Client: The target is a bacterial polymerase beta nucleotidyltransferase domain-containing protein.

Target sequence: MTTEQQIVATFLPFAPEKIILFGSQAHGGNDEFSDIDLIIVYKTEKRFMDRLRDLYMAWNFSKAVDILAYTPDEFNMMIRENPFIQDAVANGKTLYARPH

Starting nanobody, numbered sequentially: QVQLVESGGGLVQAGDSLRLSCAASGRTSSLSRMGWFRQAPGKERERVASIVLAIGYTDYADSVKGRFTISRDNAKRTLYLQMNTLKPEDTAVYYCAARDYNYNDYWGQGTQVTVSS

Co-folded model of the target and the binder:
């Protein structure tokens, strides 16, 4: 299993709409804080901190991860309004998108 | 717009403990993660430990697991690194670092830790 396949398998139980790898790892660079930077988009009624706790608790690899967790509505707003998220998505790699 | 100042470094013997502190000031409410890094002479800087501030999730380099503990105070303005069972290979300059939610990184000037055998 590749690292990308492991990421998808780890978070698939949350029924995500999207999993996006961004940052230096999407382009083969280095990031001193984290090995892996992820945007995870999934439907949830949980507050931001409770989402992070659930997602970080699912992570059991030795690599350091940073996770941004959005609902689909929040993500749609962020890609319209937030320059950092616009850049992360434009230069990132979609690892998973829910089929319809 | 975040300033980080490390303290607590020094010279100790193998087997000793040492506690590093990092005082954060400025716009600290925008920080998502803080961590400790170290750089030995002739080596690349490496991540030692980090903590996701919102939830307290921690990670450690394999070389320090079980010996080092990252933590912070209740006000979330001071980051700590408790270093137990120190070894000569832990000798390095230790840096405090922080990341905000826009992925801007902030670094302290470092504090020297020297472990003699």
């Amino acid at each position: 299993m590749t690292t990308e396949q492991q990421i998808v398998a780890t978070f698939l139980p949350f029924a995500p709409e999207k999993i996006i790898l961004f940052g230096s790892q999407a382009h083969g660079g280095n990031d001193e804080f984290s090995d892996i930077d992820l945007i995870i988009v999934y439907k949830t009624e949980k507050r931001f901190m409770d989402r992070l706790r659930d997602l970080y608790m699912a992570w059991n690899f030795s690599k350091a991860v940073d996770i941004l967790a959005y609902t689909p509505d929040e993500f749609n707003m962020m890609i319209r309004e937030n320059p950092f998220i616009q850049d992360a998505v434009a230069n990132g790699k979609t690892l998973y998108a829910r089929p319809h | 717009q975040v300033q980080l100042v490390e303290s607590g470094g020094g010279l100790v013997q193998a087997g000793d403990s040492l506690r590093l502190s990092c005082a954060a000031s400025g716009r600290t409410s925008s920080l998502s993660r803080m961590g400790w890094f170290r750089q030995a002479p002739g080596k690349e800087r490496e991540r030692v430990a980090s903590i996701v501030l919102a939830i307290g999730y921690t990670d450690y380099a394999d070389s320090v697991k079980g010996r080092f503990t990252i933590s912070r105070d209740n006000a979330k303005r001071t980051l700590y690194l408790q270093m137990n069972t120190l070894k000569p290979e832990d000798t390095a300059v230790y840096y405090c670092a922080a990341r905000d939610y826009n992925y801007n990184d902030y670094w302290g000037q470092g504090t020297q830790v020297t472990v003699s055998s």

All structures and binding effects discussed here are computed, not measured.

What do A54L and Y101D do?

Consultant: They are predicted to strengthen binding. In CDR2, Ala54 only grazes target Met49, whereas leucine reaches both Phe48 and Met49. In CDR3, Asp101 gives up the tyrosine's contact with target Phe48. Leucine's better hydrophobic coverage may outweigh that loss, though neither edit is tested alone. Both carry forward.

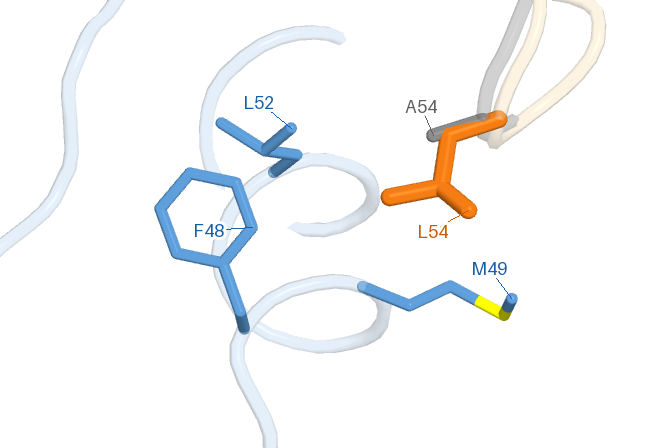
A54L beside target Phe48, Met49 and Leu52, with the old side chain gray, the new one orange and target residues blue. Only one of the repeated predictions is pictured each time, with dashes for its possible hydrogen bonds; some don't hold up in repeat predictions, and the text doesn't count them.

Client: What about I55R, Y57W, R99E and Y103R?

Consultant: This mutant is predicted to weaken binding greatly, and has no reliable pose. Binder Arg99 normally pairs with target Asp31 and Asp66, which would probably repel glutamate. The new arginines also put charge where Ile55 and Tyr103 meet largely hydrophobic surfaces.

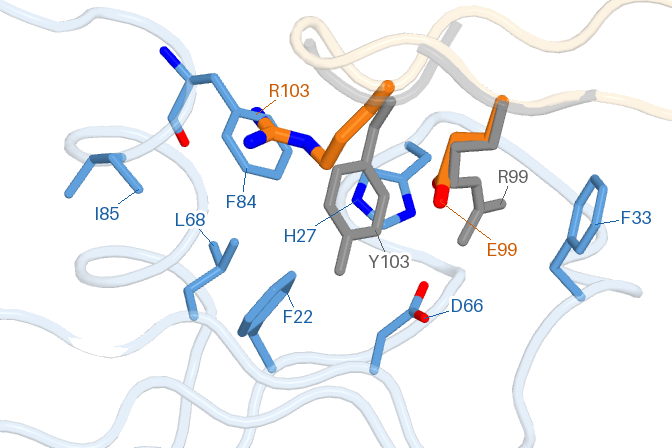
Y103R and R99E overlaid on the earlier pose, near target Phe22, Phe33, Asp66 and Phe84.

Client: And Y103S with D105E?

Consultant: Weaker binding is predicted. Binder Tyr103 nestles against target Phe22, Leu68 and Phe84 and hydrogen-bonds to Asp66; serine merely brushes His27. Binder Glu105 gains a hydrogen bond to target Asp31's backbone, but remains near its negative charge and loses Phe33. Losing the ring is a plausible cost.

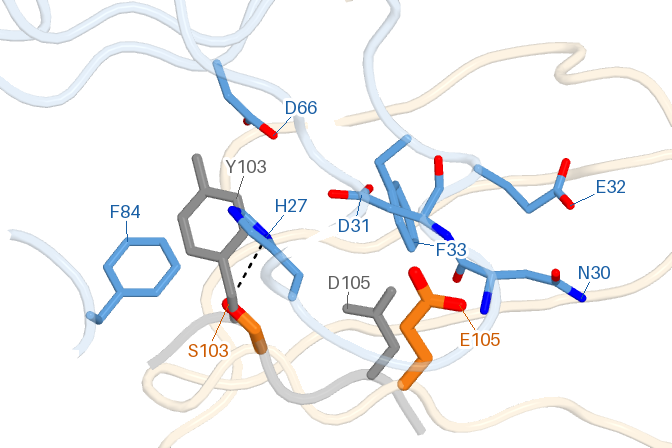
Y103S and D105E with target His27, Asp31, Phe33, Asp66 and Phe84.

Client: How do A98S and R99L fare?

Consultant: They are predicted to weaken binding sharply, leaving the placement uncertain. Binder Ala98 hardly meets the target, so the likelier cause is leucine's inability to replace Arg99's salt bridges.

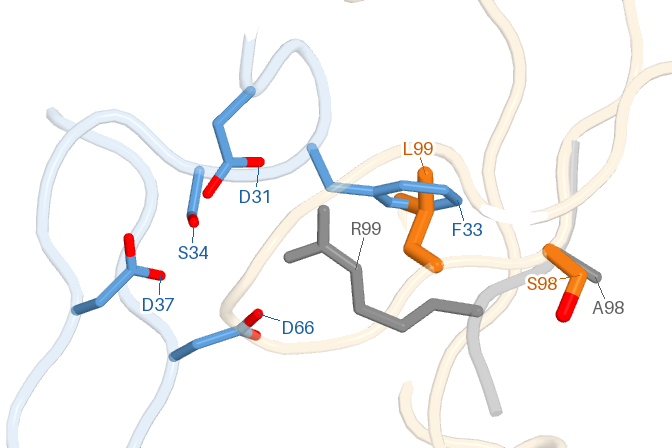
R99L and A98S overlaid on the earlier pose, near target Asp31, Phe33 and Asp66.

Client: Suppose we make R33T, G35S, R99P and D105S?

Consultant: That is predicted to weaken binding. Binder Arg33 and Arg99 both normally contact target Phe33 and form salt bridges with Asp66. Their replacements sit in a different pose, by Ala97 and Pro99 at the target's C-terminus, suggesting that the arginines help fix the original placement.

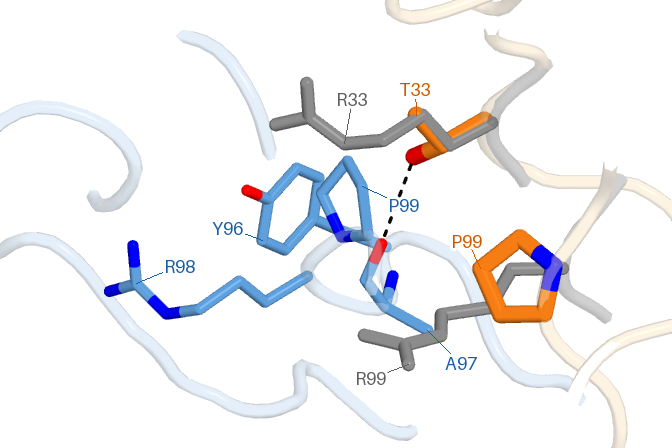
R33T and R99P with the old binder overlaid on the new pose, near target Ala97 and Pro99.

Client: What happens with L54V, I55M, Y57R and D105S?

Consultant: The predicted effect is weaker binding. CDR2's contacts shift: Val54 loses target Phe48 but gains Leu52 and Arg53, while Met55 keeps Tyr56 and trades Met49, Leu52 and Arg53 for Met57. Binder Arg57 swaps ring contact with target Tyr56 for backbone hydrogen bonds, which may not repay the lost packing.

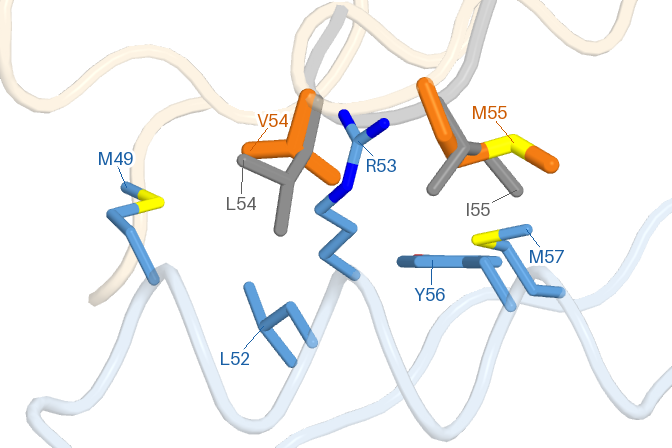
I55M and L54V with the old binder overlaid on the new pose, near target Met49, Leu52, Arg53 and Tyr56.

Client: What about R33F, G35Y, Y57W and R99V?

Consultant: Binding is predicted to weaken severely, with no dependable pose. Neither phenylalanine nor valine can replace the arginines' salt bridges to target Asp66, and tyrosine at binder position 35 may crowd target Phe33.

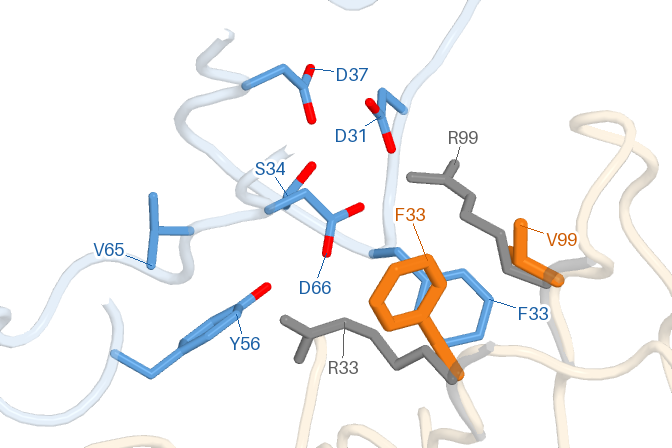
R33F and R99V overlaid on the earlier pose, near target Phe33, Tyr56 and Asp66.

Client: And S29D, V52I and D101Y?

Consultant: These are predicted to strengthen binding. The restored binder Tyr101 lies against target Phe48, Met49 and Leu52, where aspartate had no lasting contact, and binder Leu54 moves from Phe48 toward Leu52 and Arg53. Binder Ile52 keeps valine's contact with target Tyr56, while Asp29 makes none. Fuller hydrophobic coverage plausibly helps, and all three edits join the best design so far.

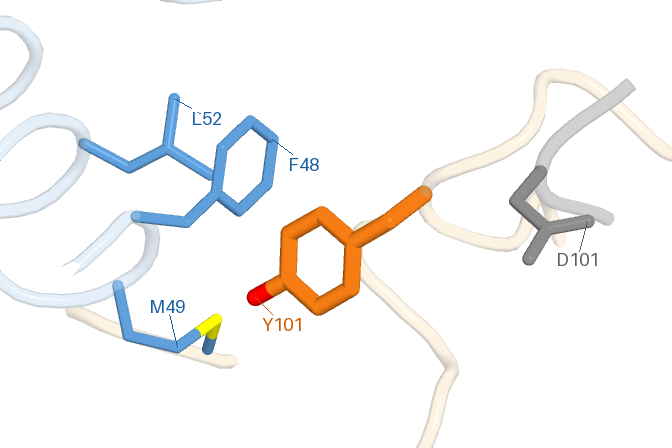
D101Y beside target Phe48, Met49 and Leu52.

Client: What do G56S, N104L and D105S do?

Consultant: They are predicted to weaken binding substantially. Binder positions 56 and 104 make no stable target contact before or after. Binder Ser105 loses aspartate's contact with target Phe33, and framework Trp107 loses target Glu32 and Phe33, perhaps loosening the hold on that loop.

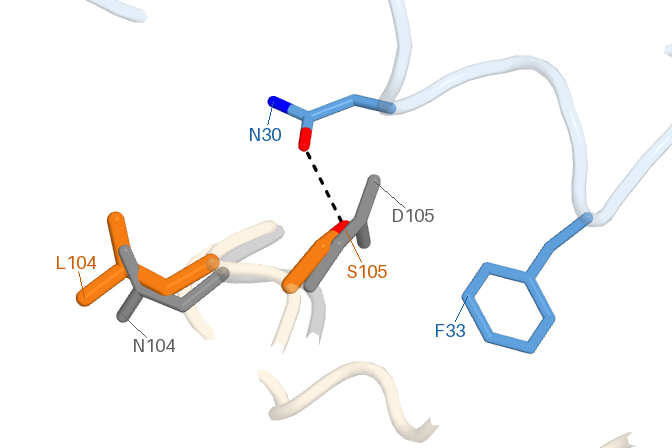
D105S and N104L near target Asn30 and Phe33.

Client: And just N104L and D105S?

Consultant: Again, much weaker binding is predicted, so the drop does not require G56S. Binder Ser105 meets target Asp31 instead of Phe33, and framework Arg45 and Arg47 lose their polar links to target Glu32.

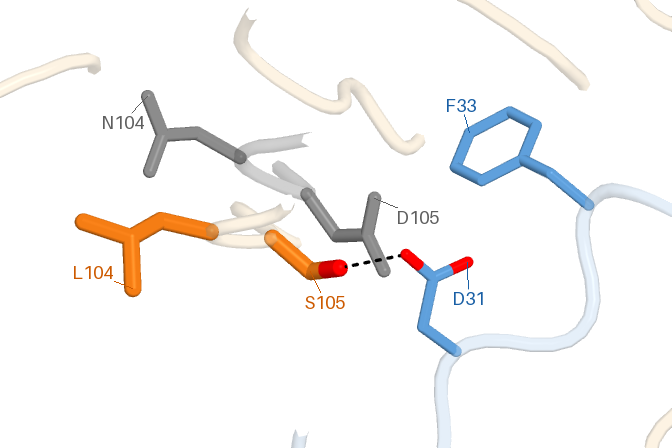
D105S and N104L near target Asp31 and Phe33.

Client: How about D59W, R99K, Y103L and Y106F?

Consultant: This mutant is predicted to weaken binding considerably. Binder Lys99 keeps salt bridges to target Asp31 and Asp66 but misses Asp37. Binder Leu103 retains only target Phe84, losing Phe22, Leu68 and the hydrogen bond to Asp37. Preserving charge and hydrophobicity seems insufficient, even with binder Trp59 gaining a hydrogen bond to target Ser62's backbone.

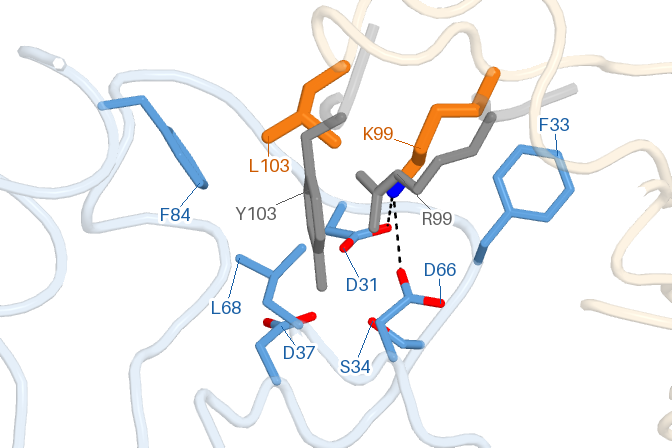
Y103L and R99K with target Asp31, Asp37, Asp66, Leu68 and Phe84.

Client: What of G56S, T58P and D105S?

Consultant: They are predicted to weaken binding. Neither CDR2 position engages the target, and binder Ser105 still touches target Phe33, so the contacts offer no explanation.

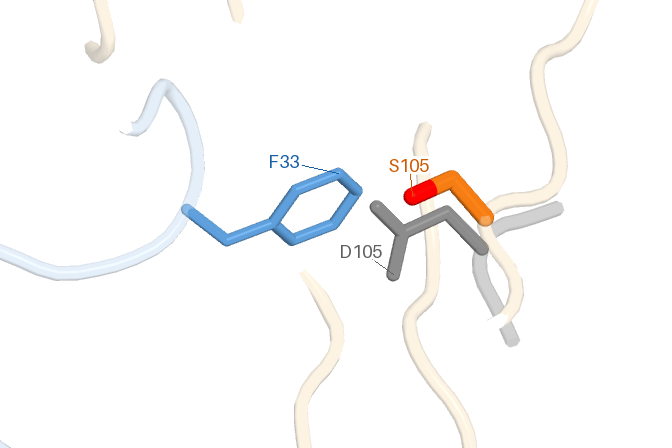
D105S beside target Phe33.

Client: And G56S and D105S without the proline?

Consultant: Here binding is predicted to weaken greatly, although binder Ser105 again keeps target Phe33. T58P therefore appears to soften the loss in this background, possibly by restricting the binder's backbone.

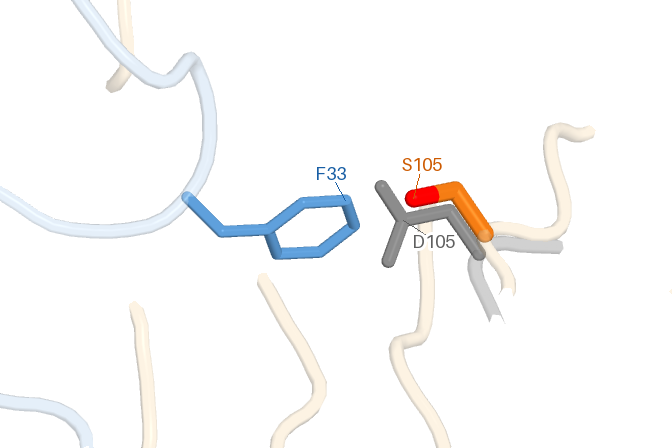
D105S and the target's Phe33.

Client: What happens with R99G, Y103W and D105P?

Consultant: A large weakening of binding is predicted, and the pose is unreliable. Glycine removes binder Arg99's salt bridges to target Asp31, Asp37 and Asp66. Tryptophan lacks Tyr103's hydroxyl and may fit its site poorly, while proline could distort CDR3.

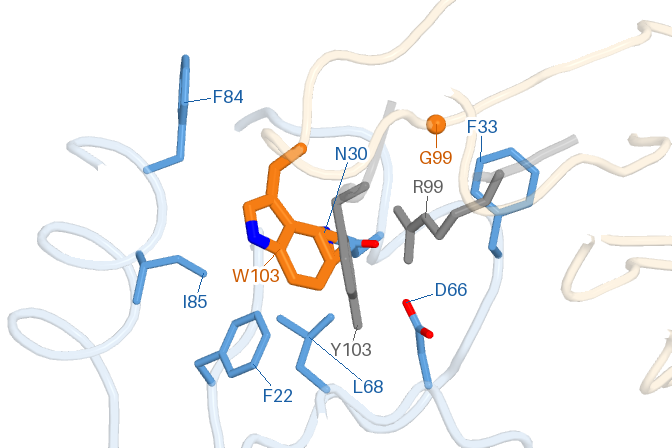
Y103W and R99G near target Phe22, Phe33, Asp66 and Phe84.

Client: And Y57V, D59M and D105M?

Consultant: They are predicted to weaken binding markedly. Binder Val57 loses tyrosine's contact with target Met57, perhaps because it is too short. The methionines merely preserve contacts with target Ala64 and Phe33, while framework Arg47 loses its hydrogen bond to target Glu32 and Trp107 leaves Phe33.

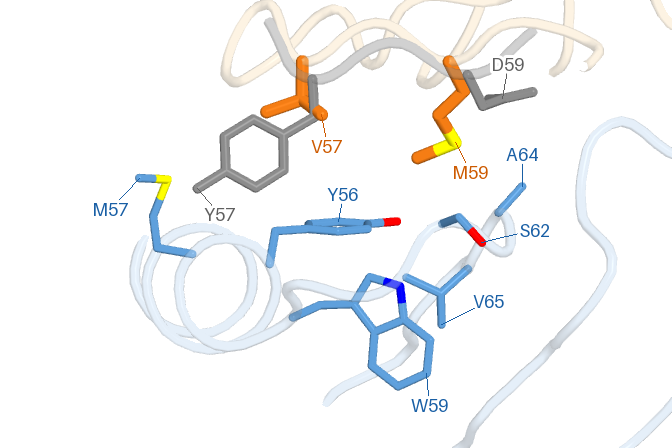
D59M and Y57V near target Tyr56, Met57 and Ala64.

Client: What about R33P, I55F, Y57N and A97M?

Consultant: The prediction is far weaker binding, without a trustworthy pose. Proline cannot supply binder Arg33's bonds to target Asp66 and the Val65 backbone. Methionine may also be too bulky where binder Ala97 meets target Phe33.

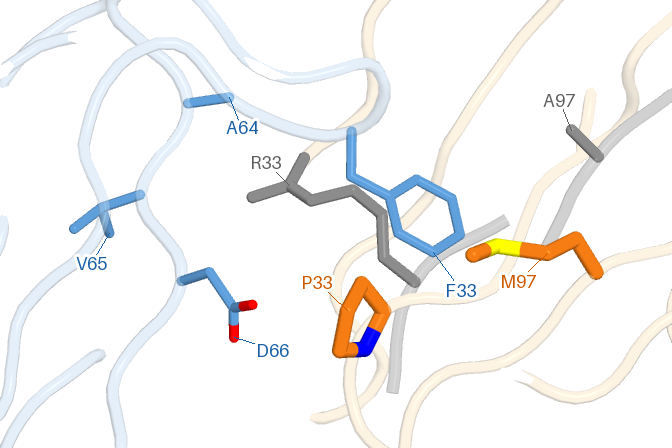
R33P and A97M near target Phe33, Val65 and Asp66.

Client: How do S50G, T58P, N104L and D105S fare?

Consultant: Together they are predicted to strengthen binding, and all four carry forward. Binder Ser105 keeps target Phe33, and the other three edited residues make no stable target contact. The gain appears nearby: binder Ile52, Ile55 and Tyr57 now gather around target Phe61. Since N104L and D105S fare badly as a pair, S50G, T58P or both seem to turn the result, perhaps by reshaping CDR2.

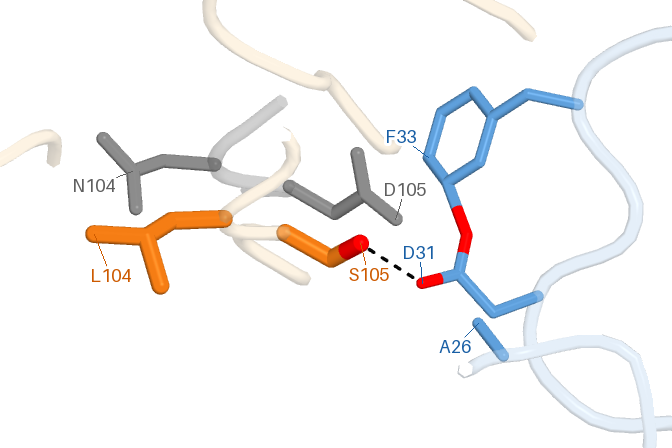
D105S and N104L near target Ala26, Asp31 and Phe33.

Client: And Y57M with R99Q?

Consultant: That mutant is predicted to weaken binding steeply. Binder Gln99 still touches target Phe33 but loses the hydrogen bond to Ser34 and the salt bridges to Asp37 and Asp66. Binder Met57 meets target Trp59 instead of Phe61, which Ile52 and Ile55 also release. Either loss could matter.

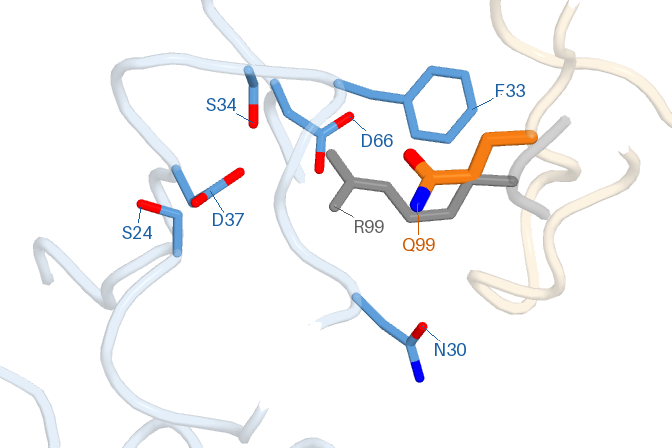
R99Q with target Phe33, Ser34, Asp37 and Asp66.

Client: Which design is best overall?

Consultant: The one carrying S29D, S50G, V52I, A54L, T58P, N104L and D105S, with Tyr101 restored. It is predicted to bind far more strongly than the start, with a confidently modelled interface.

Final sequence: QVQLVESGGGLVQAGDSLRLSCAASGRTDSLSRMGWFRQAPGKERERVAGIILLIGYPDYADSVKGRFTISRDNAKRTLYLQMNTLKPEDTAVYYCAARDYNYLSYWGQGTQVTVSS

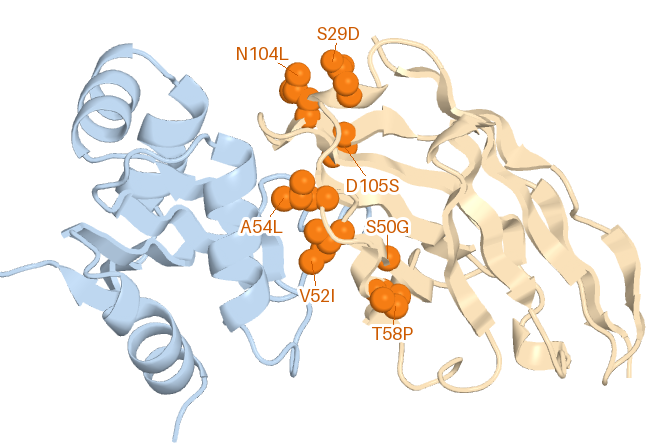
The final complex, with the target pale blue, the binder pale orange and side chains that differ from the start as orange spheres.

Client: What does this target want from a binder?

Consultant: The predictions favor arginines at binder positions 33 and 99, flanking target Phe33 and pairing with Asp66, with Arg99 also reaching Asp37. Framework Phe37, Arg47 and Trp107 help enclose the target's Phe33 loop. Binder position 103 suits tyrosine, whose ring meets target Phe22, Leu68 and Phe84 while its hydroxyl can bond to Asp37.

They also favor broad hydrophobic coverage: binder Leu54 and Tyr101 on the target helix around Met49 and Leu52, and binder Ile52, Ile55 and Tyr57 around target Phe61. Gly50 and Pro58 may support that fit indirectly.

Avoid replacing Arg33, Arg99, Tyr57 or Tyr103: every mutant that does so has weaker predicted binding, though always alongside other edits. Treat Leu104 and Ser105 as dependent on their surroundings, since the predictions favor them only together with Gly50 and Pro58.